Designing an antibody Fv against the DUF551 domain-containing protein of Morganella morganii

Target sequence: MNTNMVRLRKDTAPGRPEFAADCRTRHRQKEMKMEWIKCSEKMPEDRSGVLLWDADIEEVISGHYSHKTQLFYHHGHLIENEITHWCMPPQPPDGG

Starting antibody: VH: EVKLHQSGAELVNPGASVKISCKAPGYISKKLVIEWVKQRPGHGLEWIGEILIAFGETNYNEKFKDKATFTADTSSNTAYMQLSSLTSDDSAVYYCAKNTARYWGQGTTVTVSS VL: DIELTQSPSSMYASLGERVTITCKASQDISRSLNWFQQKPGKSPKTLIYHSKRLQDGVPSRFSGSGSGQDYSLIISSLEFEDMGIYYCLQFYSIPFTFGGGTKLELK

In silico complex, binder last:
Amino acid sequence: MNTNMVRLRKDTAPGRPEFAADCRTRHRQKEMKMEWIKCSEKMPEDRSGVLLWDADIEEVISGHYSHKTQLFYHHGHLIENEITHWCMPPQPPDGG
Amino acid sequence: EVKLHQSGAELVNPGASVKISCKAPGYISKKLVIEWVKQRPGHGLEWIGEILIAFGETNYNEKFKDKATFTADTSSNTAYMQLSSLTSDDSAVYYCAKNTARYWGQGTTVTVSS
Amino acid sequence: DIELTQSPSSMYASLGERVTITCKASQDISRSLNWFQQKPGKSPKTLIYHSKRLQDGVPSRFSGSGSGQDYSLIISSLEFEDMGIYYCLQFYSIPFTFGGGTKLELK
Repeated sequence: MNTNMVRLRKDTAPGRPEFAADCRTRHRQKEMKMEWIKCSEKMPEDRSGVLLWDADIEEVISGHYSHKTQLFYHHGHLIENEITHWCMPPQPPDGG
Repeated sequence: EVKLHQSGAELVNPGASVKISCKAPGYISKKLVIEWVKQRPGHGLEWIGEILIAFGETNYNEKFKDKATFTADTSSNTAYMQLSSLTSDDSAVYYCAKNTARYWGQGTTVTVSS
Repeated sequence: DIELTQSPSSMYASLGERVTITCKASQDISRSLNWFQQKPGKSPKTLIYHSKRLQDGVPSRFSGSGSGQDYSLIISSLEFEDMGIYYCLQFYSIPFTFGGGTKLELK
């Protein structure tokens, strides 16, 4: 069931970004899988940089969660749209 | 149906301050962000900054951080912008907007005279 | 700051003509762009949000497209009431910035 790239879907998994380095998973037995986490099940650590599924525009955006406000932010401004899923971004590439 | 109501036009002296209000009708929301925008004839539109009303969190355009101060009254769903040390360059129409500038107020004209 | 360059700065068009207005960003803004119209003495009226989404109450002859740095507002068949100034706005990062405007006049 592993994929070669992060795959995002509205119905079965978070949506699918184009070819961004998002939470999409890829086929084959590559490295660690990344999985979308439902906000209804678990929220990110406070101010941790994460990838977010914006359900209103059906896109992946970067941002963080504030435990103080219980809201999501992108580059310091509030994300007003509904964020339903998040995941940790991939580790930096080796040697880069 | 979502209408932002701004306070009326202001005629003020140089060096004074003015405070403009922007009331969002309807339910009080923890997600309500009010944007402030300046428009002068021939100078286009400039984003001054924003306030998340429920928490008082602000972001300022660096250009305006020494000119504008945002406050809010959560109980009335109202944002305020105070402009200080007024000069003729501050004469403009000031708009508030919400939902990432999708819904706009009617504008407040500030005229700085002597 | 992200710069938005609108083209053309002004134009004349005939009733029924297809009109295209462009907005180019100085960097990728991930479709975080709104289009609005302003008539003289009036407040802005949003037409398109998030690059391609039609605002409620706006006629379907208005549409938006684009991604990355390049965005367009399209009026499929110009009507008299469409005269005014059109602006783009990016909200990808603070400070939010506006295009210089495109004045649309009847030929």

The site combines target strands and loops. At the start, the heavy chain covers Thr69, Leu71, Tyr73, Gly76, Leu78 and Glu80, while the light chain meets Ile57, Glu59, His74 and His77. Target residues carry no prefix; H: and L: mark the antibody's heavy and light chains, each numbered sequentially. All structures and effects on binding are computed, so they are presumably sensible estimates, but none is a measurement.

Each step is compared with the working design, the best so far, and its replacements carry forward only if they improve on it.

1. Problem: Does H:V33D bind more tightly or more loosely than the starting design? Solution: Far more loosely, by prediction. H:Val33 in CDR-H1 rests against Leu78, and with aspartate there the antibody has no reliable placement. Burying a charge against a leucine is probably costly.

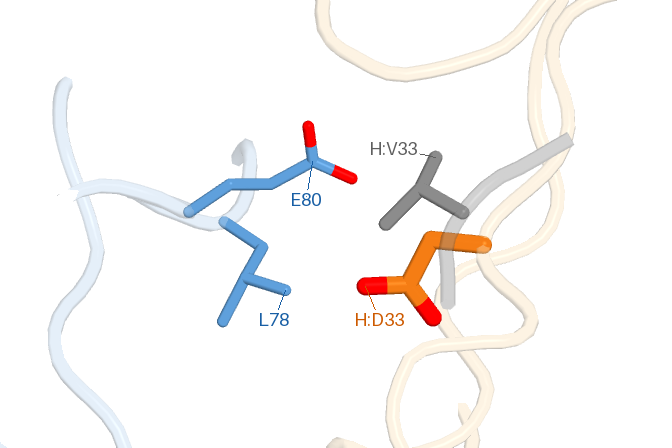
H:V33D laid onto the earlier pose, with the old side chain gray, the new one orange, and target Leu78 and Glu80 blue. These views use one predicted model apiece and draw its polar contacts as dashes; the description keeps to bonds found in a majority of the models.

2. Problem: Is H:L52I + L:R53Y expected to raise or lower affinity? Solution: It is expected to lower it. H:Leu52 in CDR-H2 only grazes Leu71, Tyr73 and Leu78, whereas L:Arg53 in CDR-L2 lies against Ile57 and hydrogen-bonds to its backbone. Losing that bond may matter, but the variant's pose is uncertain and either replacement could be responsible.

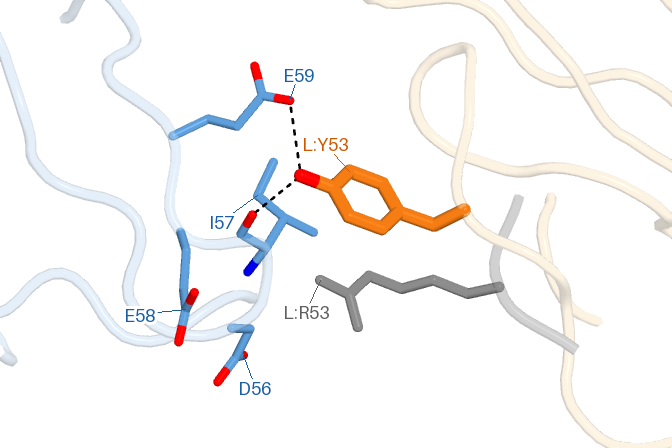
L:R53Y beside target Asp56, Ile57, Glu58 and Glu59.

3. Problem: H:E50A + H:F55N + L:F91L: keep or toss? Solution: Toss; predicted binding worsens sharply. H:Glu50 and L:Phe91 brush His77, and H:Phe55 in CDR-H2 covers Thr69 and Leu71. All three side chains shrink, plausibly leaving too little surface to fit the target, though no dependable pose emerges to show this.

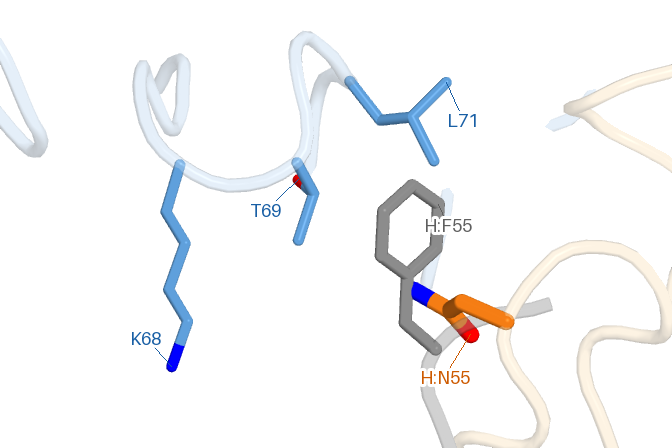
H:F55N beside target Lys68, Thr69 and Leu71.

4. Problem: Is H:K31N + L:S30H a better binder than the working design? Solution: No, it is predicted to be poorer. H:Lys31 in CDR-H1 stretches across Leu71, Leu78 and Glu80, bonding to the Glu80 backbone, while L:Ser30 has no lasting contact. The variant cannot be placed with confidence; the lost lysine is the likelier cause, but this pair does not isolate it.

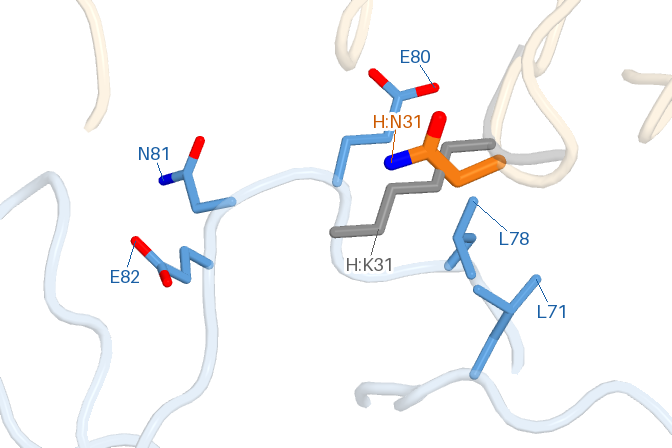
H:K31N near target Leu71, Leu78 and Glu80.

5. Problem: Does L:Y92D + L:P95S tighten or loosen binding? Solution: It tightens predicted binding, and both replacements enter the working design. In CDR-L3, L:Tyr92 bonds to His74 through its backbone; L:Asp92 hydrogen-bonds to His74 and uses its backbone for His75. L:Ser95 grazes His77, where proline has no steady contact. H:Trp47 and H:Glu50 also settle against His77, the latter with a hydrogen bond. Carboxylates suit histidine donors, and removing proline may let the loop adjust, but the two contributions cannot be separated.

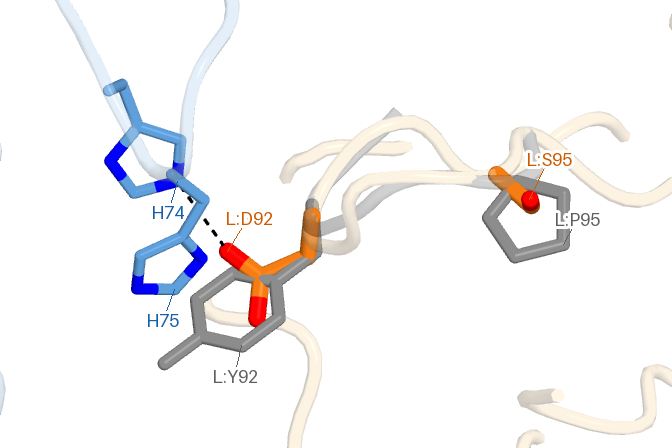
L:Y92D + L:P95S with target His74 and His75, the old binder laid onto the new pose.

6. Problem: Should L:Y49R + L:S93Q enhance or reduce affinity? Solution: A reduction is expected. Framework L:Tyr49 lightly touches Ile57, while arginine finds no steady partner. L:Gln93 leans on His75 but lacks the backbone bond that L:Ser93 makes to His77. His77 also loses H:Trp47 and a backbone bond from L:Ile94, and L:Arg53 loses its bond to Ile57. These losses seem to outweigh a new backbone bond from L:Asp92 to His74.

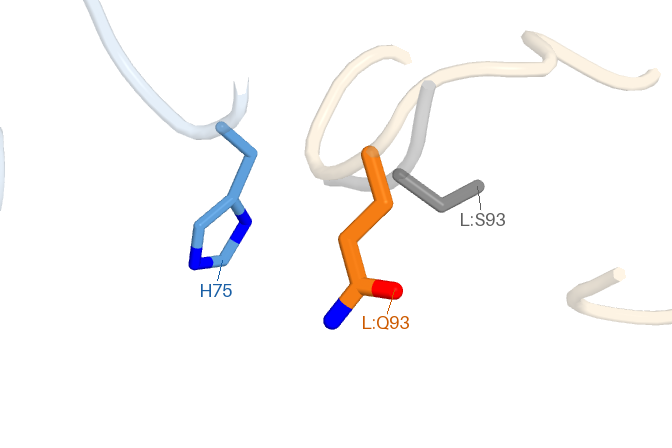
L:S93Q beside target His75.

7. Problem: Keep or toss H:L52Y + L:F96M? Solution: Toss; computed binding is much worse. H:Leu52 sits close to Leu71, Tyr73 and Leu78, and L:Phe96 in CDR-L3 presses on His77. Tyrosine may crowd the first patch, while methionine removes an aromatic face from the second. Without a trustworthy pose, both explanations remain guesses.

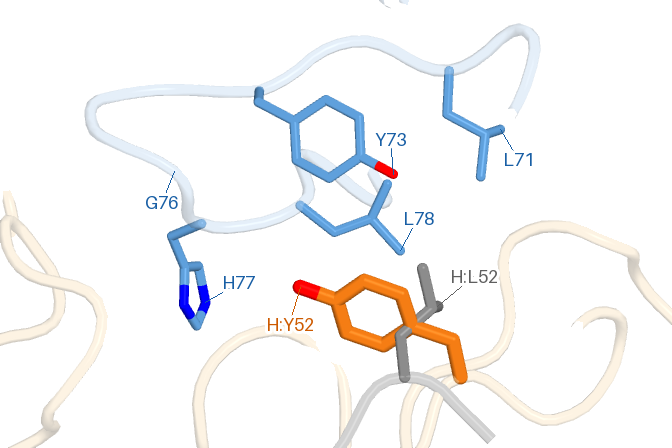
H:L52Y among target Leu71, Tyr73 and Leu78.

8. Problem: Does H:K31N alone make a better binder? Solution: No, a poorer one is predicted. H:Asn31 keeps Leu71 but gives up the lysine's contacts with Leu78 and Glu80. This suggests that lysine's long, largely nonpolar stem spans a surface that asparagine is too short to cover.

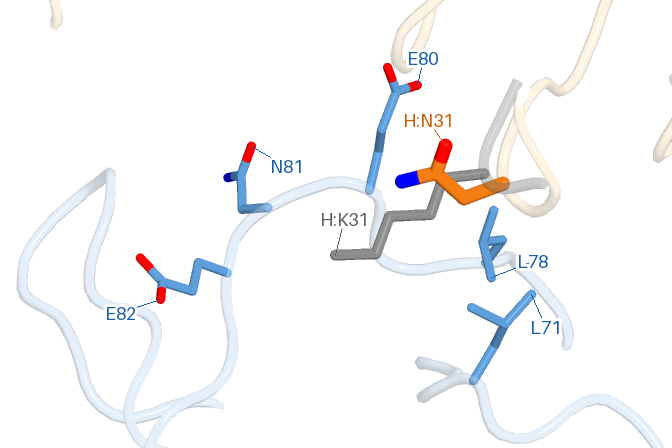
H:K31N with target Leu71, Leu78 and Glu80 through Glu82.

9. Problem: Does H:F55L + L:D92E hold the target more tightly or more loosely? Solution: More loosely, as modelled. H:Leu55 touches Thr69 as phenylalanine does. L:Glu92 retains the His74 bond but drops the backbone bond to His75, and the pose shifts, bringing H:Leu52 against Leu78. The longer acid may fit the histidines less well, although the missing ring could also matter.

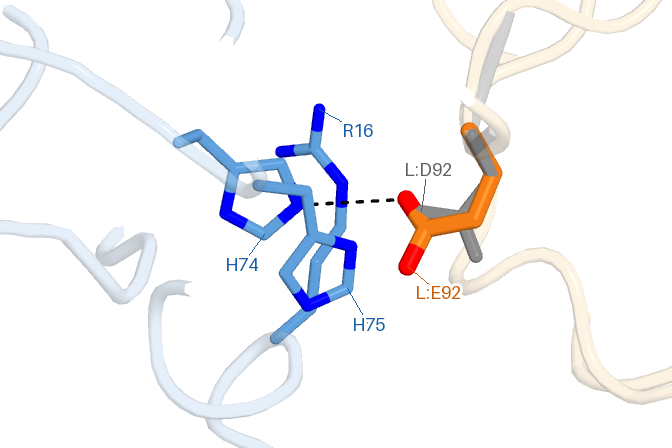
L:D92E with target Arg16, His74 and His75, the old binder laid onto the new pose.

10. Problem: Is H:K30L + H:N99K expected to enhance or reduce affinity? Solution: Neither is expected, so the working design stays. H:Lys30 in CDR-H1 rests on Leu71, and H:Asn99 in CDR-H3 on Glu80. Both contacts become glancing and the pose shifts. The new lysine forms no salt bridge with Glu80, so nearby opposite charges need not pair.

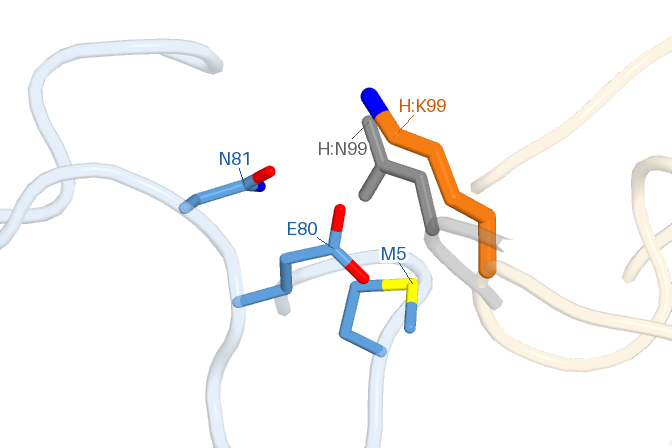
H:N99K near target Met5, Glu80 and Asn81.

11. Problem: H:K30S: keep or toss? Solution: Toss; predicted binding weakens. Serine scarcely reaches Leu71, which lysine lies against, and H:Glu50 loses its packing with His77, although H:Tyr27 gains a hydrogen bond to Glu80. Step 10 also loosens the Leu71 contact without a net penalty, so that loss alone is an incomplete explanation.

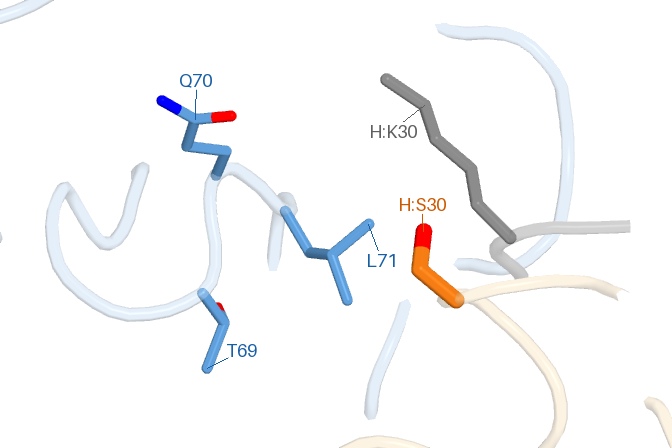
H:K30S beside target Thr69, Gln70 and Leu71.

12. Problem: Is the L:I94A version better than the working design? Solution: Yes, it is predicted to bind better, and it carries forward. Alanine gives up isoleucine's packing against Gly76 and His77 but preserves the backbone bond to His77. The contacts do not explain the gain; perhaps a smaller side chain eases crowding between CDR-L3 and the target loop.

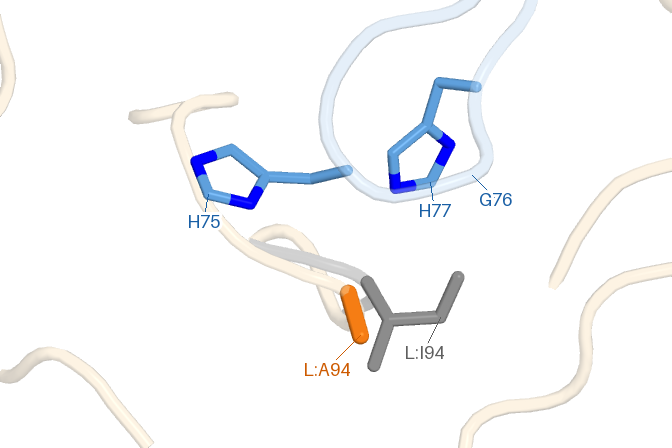
L:I94A beside target His75, Gly76 and His77.

13. Problem: Does H:T100R bind more tightly or more loosely? Solution: Neither; computed binding is about the same, and threonine stays. H:Thr100 in CDR-H3 has no stable contact in the working design, and arginine only skims His74, His77, Leu78 and Ile79. H:Lys98 gains a salt bridge to Glu80 while H:Lys30 leaves Leu71, changes that may offset each other.

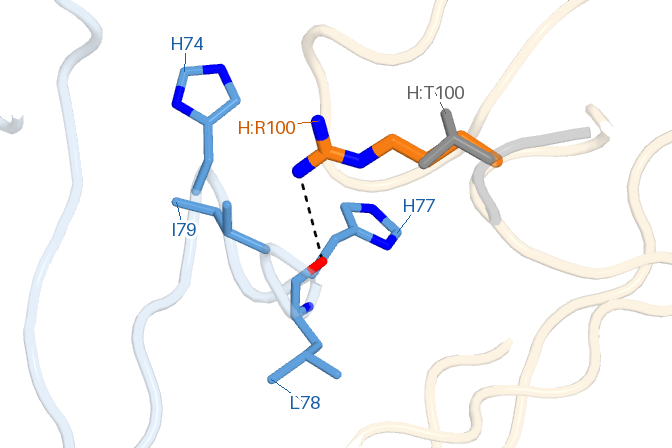
H:T100R near target His74, His77, Leu78 and Ile79.

14. Problem: Should H:F55Y + L:R31N + L:D92S raise or lower affinity? Solution: Lower affinity is expected. H:Tyr55 keeps Thr69 and adds Leu71. However, L:Asn31 in CDR-L1 cannot reproduce arginine's salt bridge to Glu59, and L:Ser92 loses aspartate's bonds to His74 and His75. The polar losses probably outweigh the added packing.

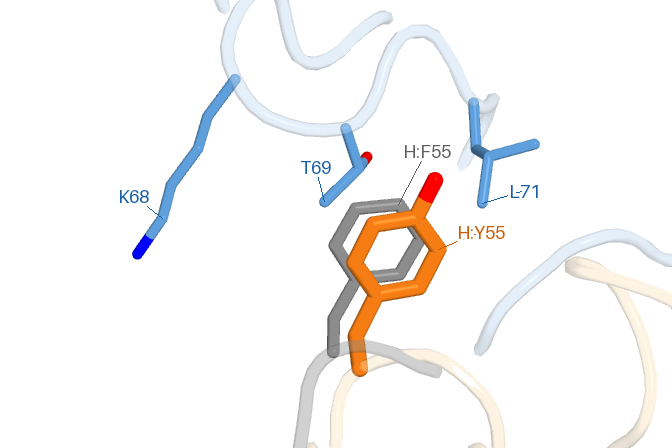
H:F55Y beside target Lys68, Thr69 and Leu71.

15. Problem: Keep or toss H:L52T + H:A101L + L:R53H? Solution: Keep all three; modelled binding improves. H:Thr52 fits against Leu78, which leucine only grazes. L:His53 stays on Ile57, trading arginine's bond to that backbone for one to Glu59. Neither H:Ala101 nor H:Leu101 holds the target. Elsewhere, H:Val33, H:Phe55 and H:Glu57 gain packing with Glu80, Leu71 and Tyr73 respectively, while H:Lys30 leaves Leu71, and Glu80 loses its H:Lys31 bond and H:Asn99 packing. The smaller threonine may let CDR-H2 sit closer, but credit belongs to the set.

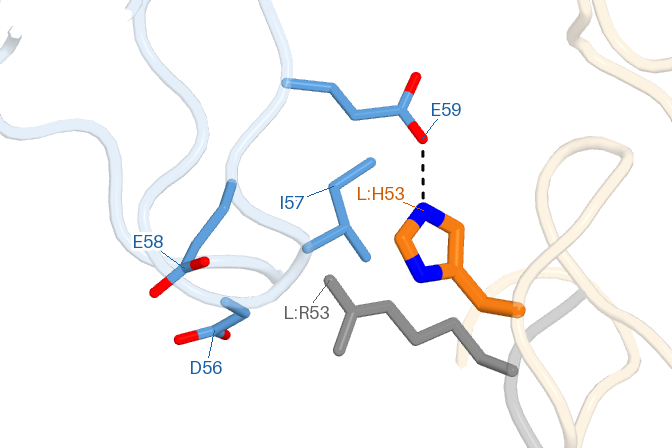
L:R53H beside target Asp56, Ile57, Glu58 and Glu59.

16. Problem: Does H:I28D + H:T100R give a better binder? Solution: Yes, by prediction, and both replacements are kept. Where threonine has no steady partner, H:Arg100 hydrogen-bonds to the backbones of His77 and Leu78, a natural role for its donor-rich tip. H:Lys98 forms a salt bridge with Glu80, H:Asn99 bonds to Asn81, and L:His50 meets Glu59, while H:Val33 leaves Glu80 and L:His53 leaves Ile57. Neither H:Ile28 nor H:Asp28 has a lasting target contact. Since arginine alone is neutral in step 13, the gain may depend on H:Asp28, on the replacements from step 15, or on both.

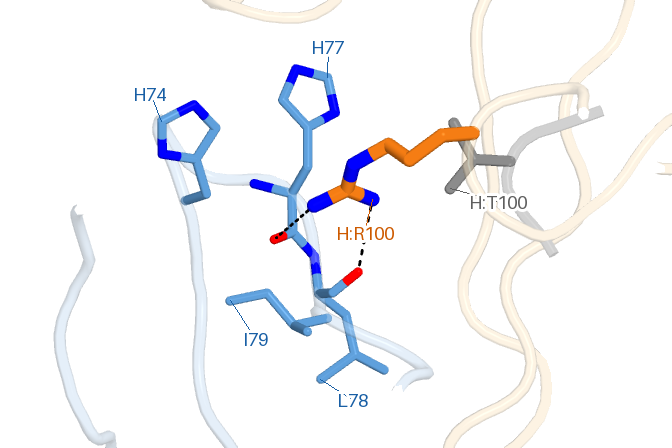
H:T100R with target His74, His77, Leu78 and Ile79.

The best design overall comes from step 16 and is predicted to bind far better than the start, with a confidently modelled interface. It carries H:I28D + H:L52T + H:T100R + H:A101L + L:R53H + L:Y92D + L:I94A + L:P95S.

Final antibody: VH: EVKLHQSGAELVNPGASVKISCKAPGYDSKKLVIEWVKQRPGHGLEWIGEITIAFGETNYNEKFKDKATFTADTSSNTAYMQLSSLTSDDSAVYYCAKNRLRYWGQGTTVTVSS VL: DIELTQSPSSMYASLGERVTITCKASQDISRSLNWFQQKPGKSPKTLIYHSKHLQDGVPSRFSGSGSGQDYSLIISSLEFEDMGIYYCLQFDSASFTFGGGTKLELK

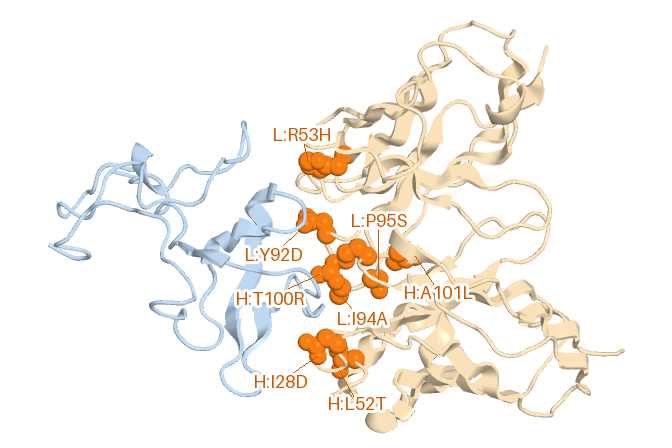
The whole final complex, with the target pale blue, the binder pale orange, and side chains that differ from the start as orange spheres.

What does this target want from a binder? The predictions favor a close, hydrogen-bonded fit around the loop from His74 to Leu78. His77 is central, enclosed by aromatic H:Trp47 and L:Phe96, acidic H:Glu50, and the backbone of L:Ser93 and L:Ala94. A short acid at L:92 and a small side chain at L:94 suit this loop, and in the final setting a long donor, H:Arg100, reaches its backbone.

Along Thr69, Leu71 and Leu78, the predictions favor long H:Lys31, nonpolar H:Val33, compact H:Thr52 and aromatic H:Phe55. The target's acids take positive charges or hydrogen-bond donors: L:Arg31 and L:His53 for Glu59, and H:Lys98 for Glu80.

Single replacements argue against aspartate at H:33, asparagine at H:31 and serine at H:30. Less certainly, because they are tested only in combinations, the predictions also disfavor a bulky ring at H:52, removing the rings at H:55 or L:96, and giving up the polar contacts of L:Arg31 or L:Asp92.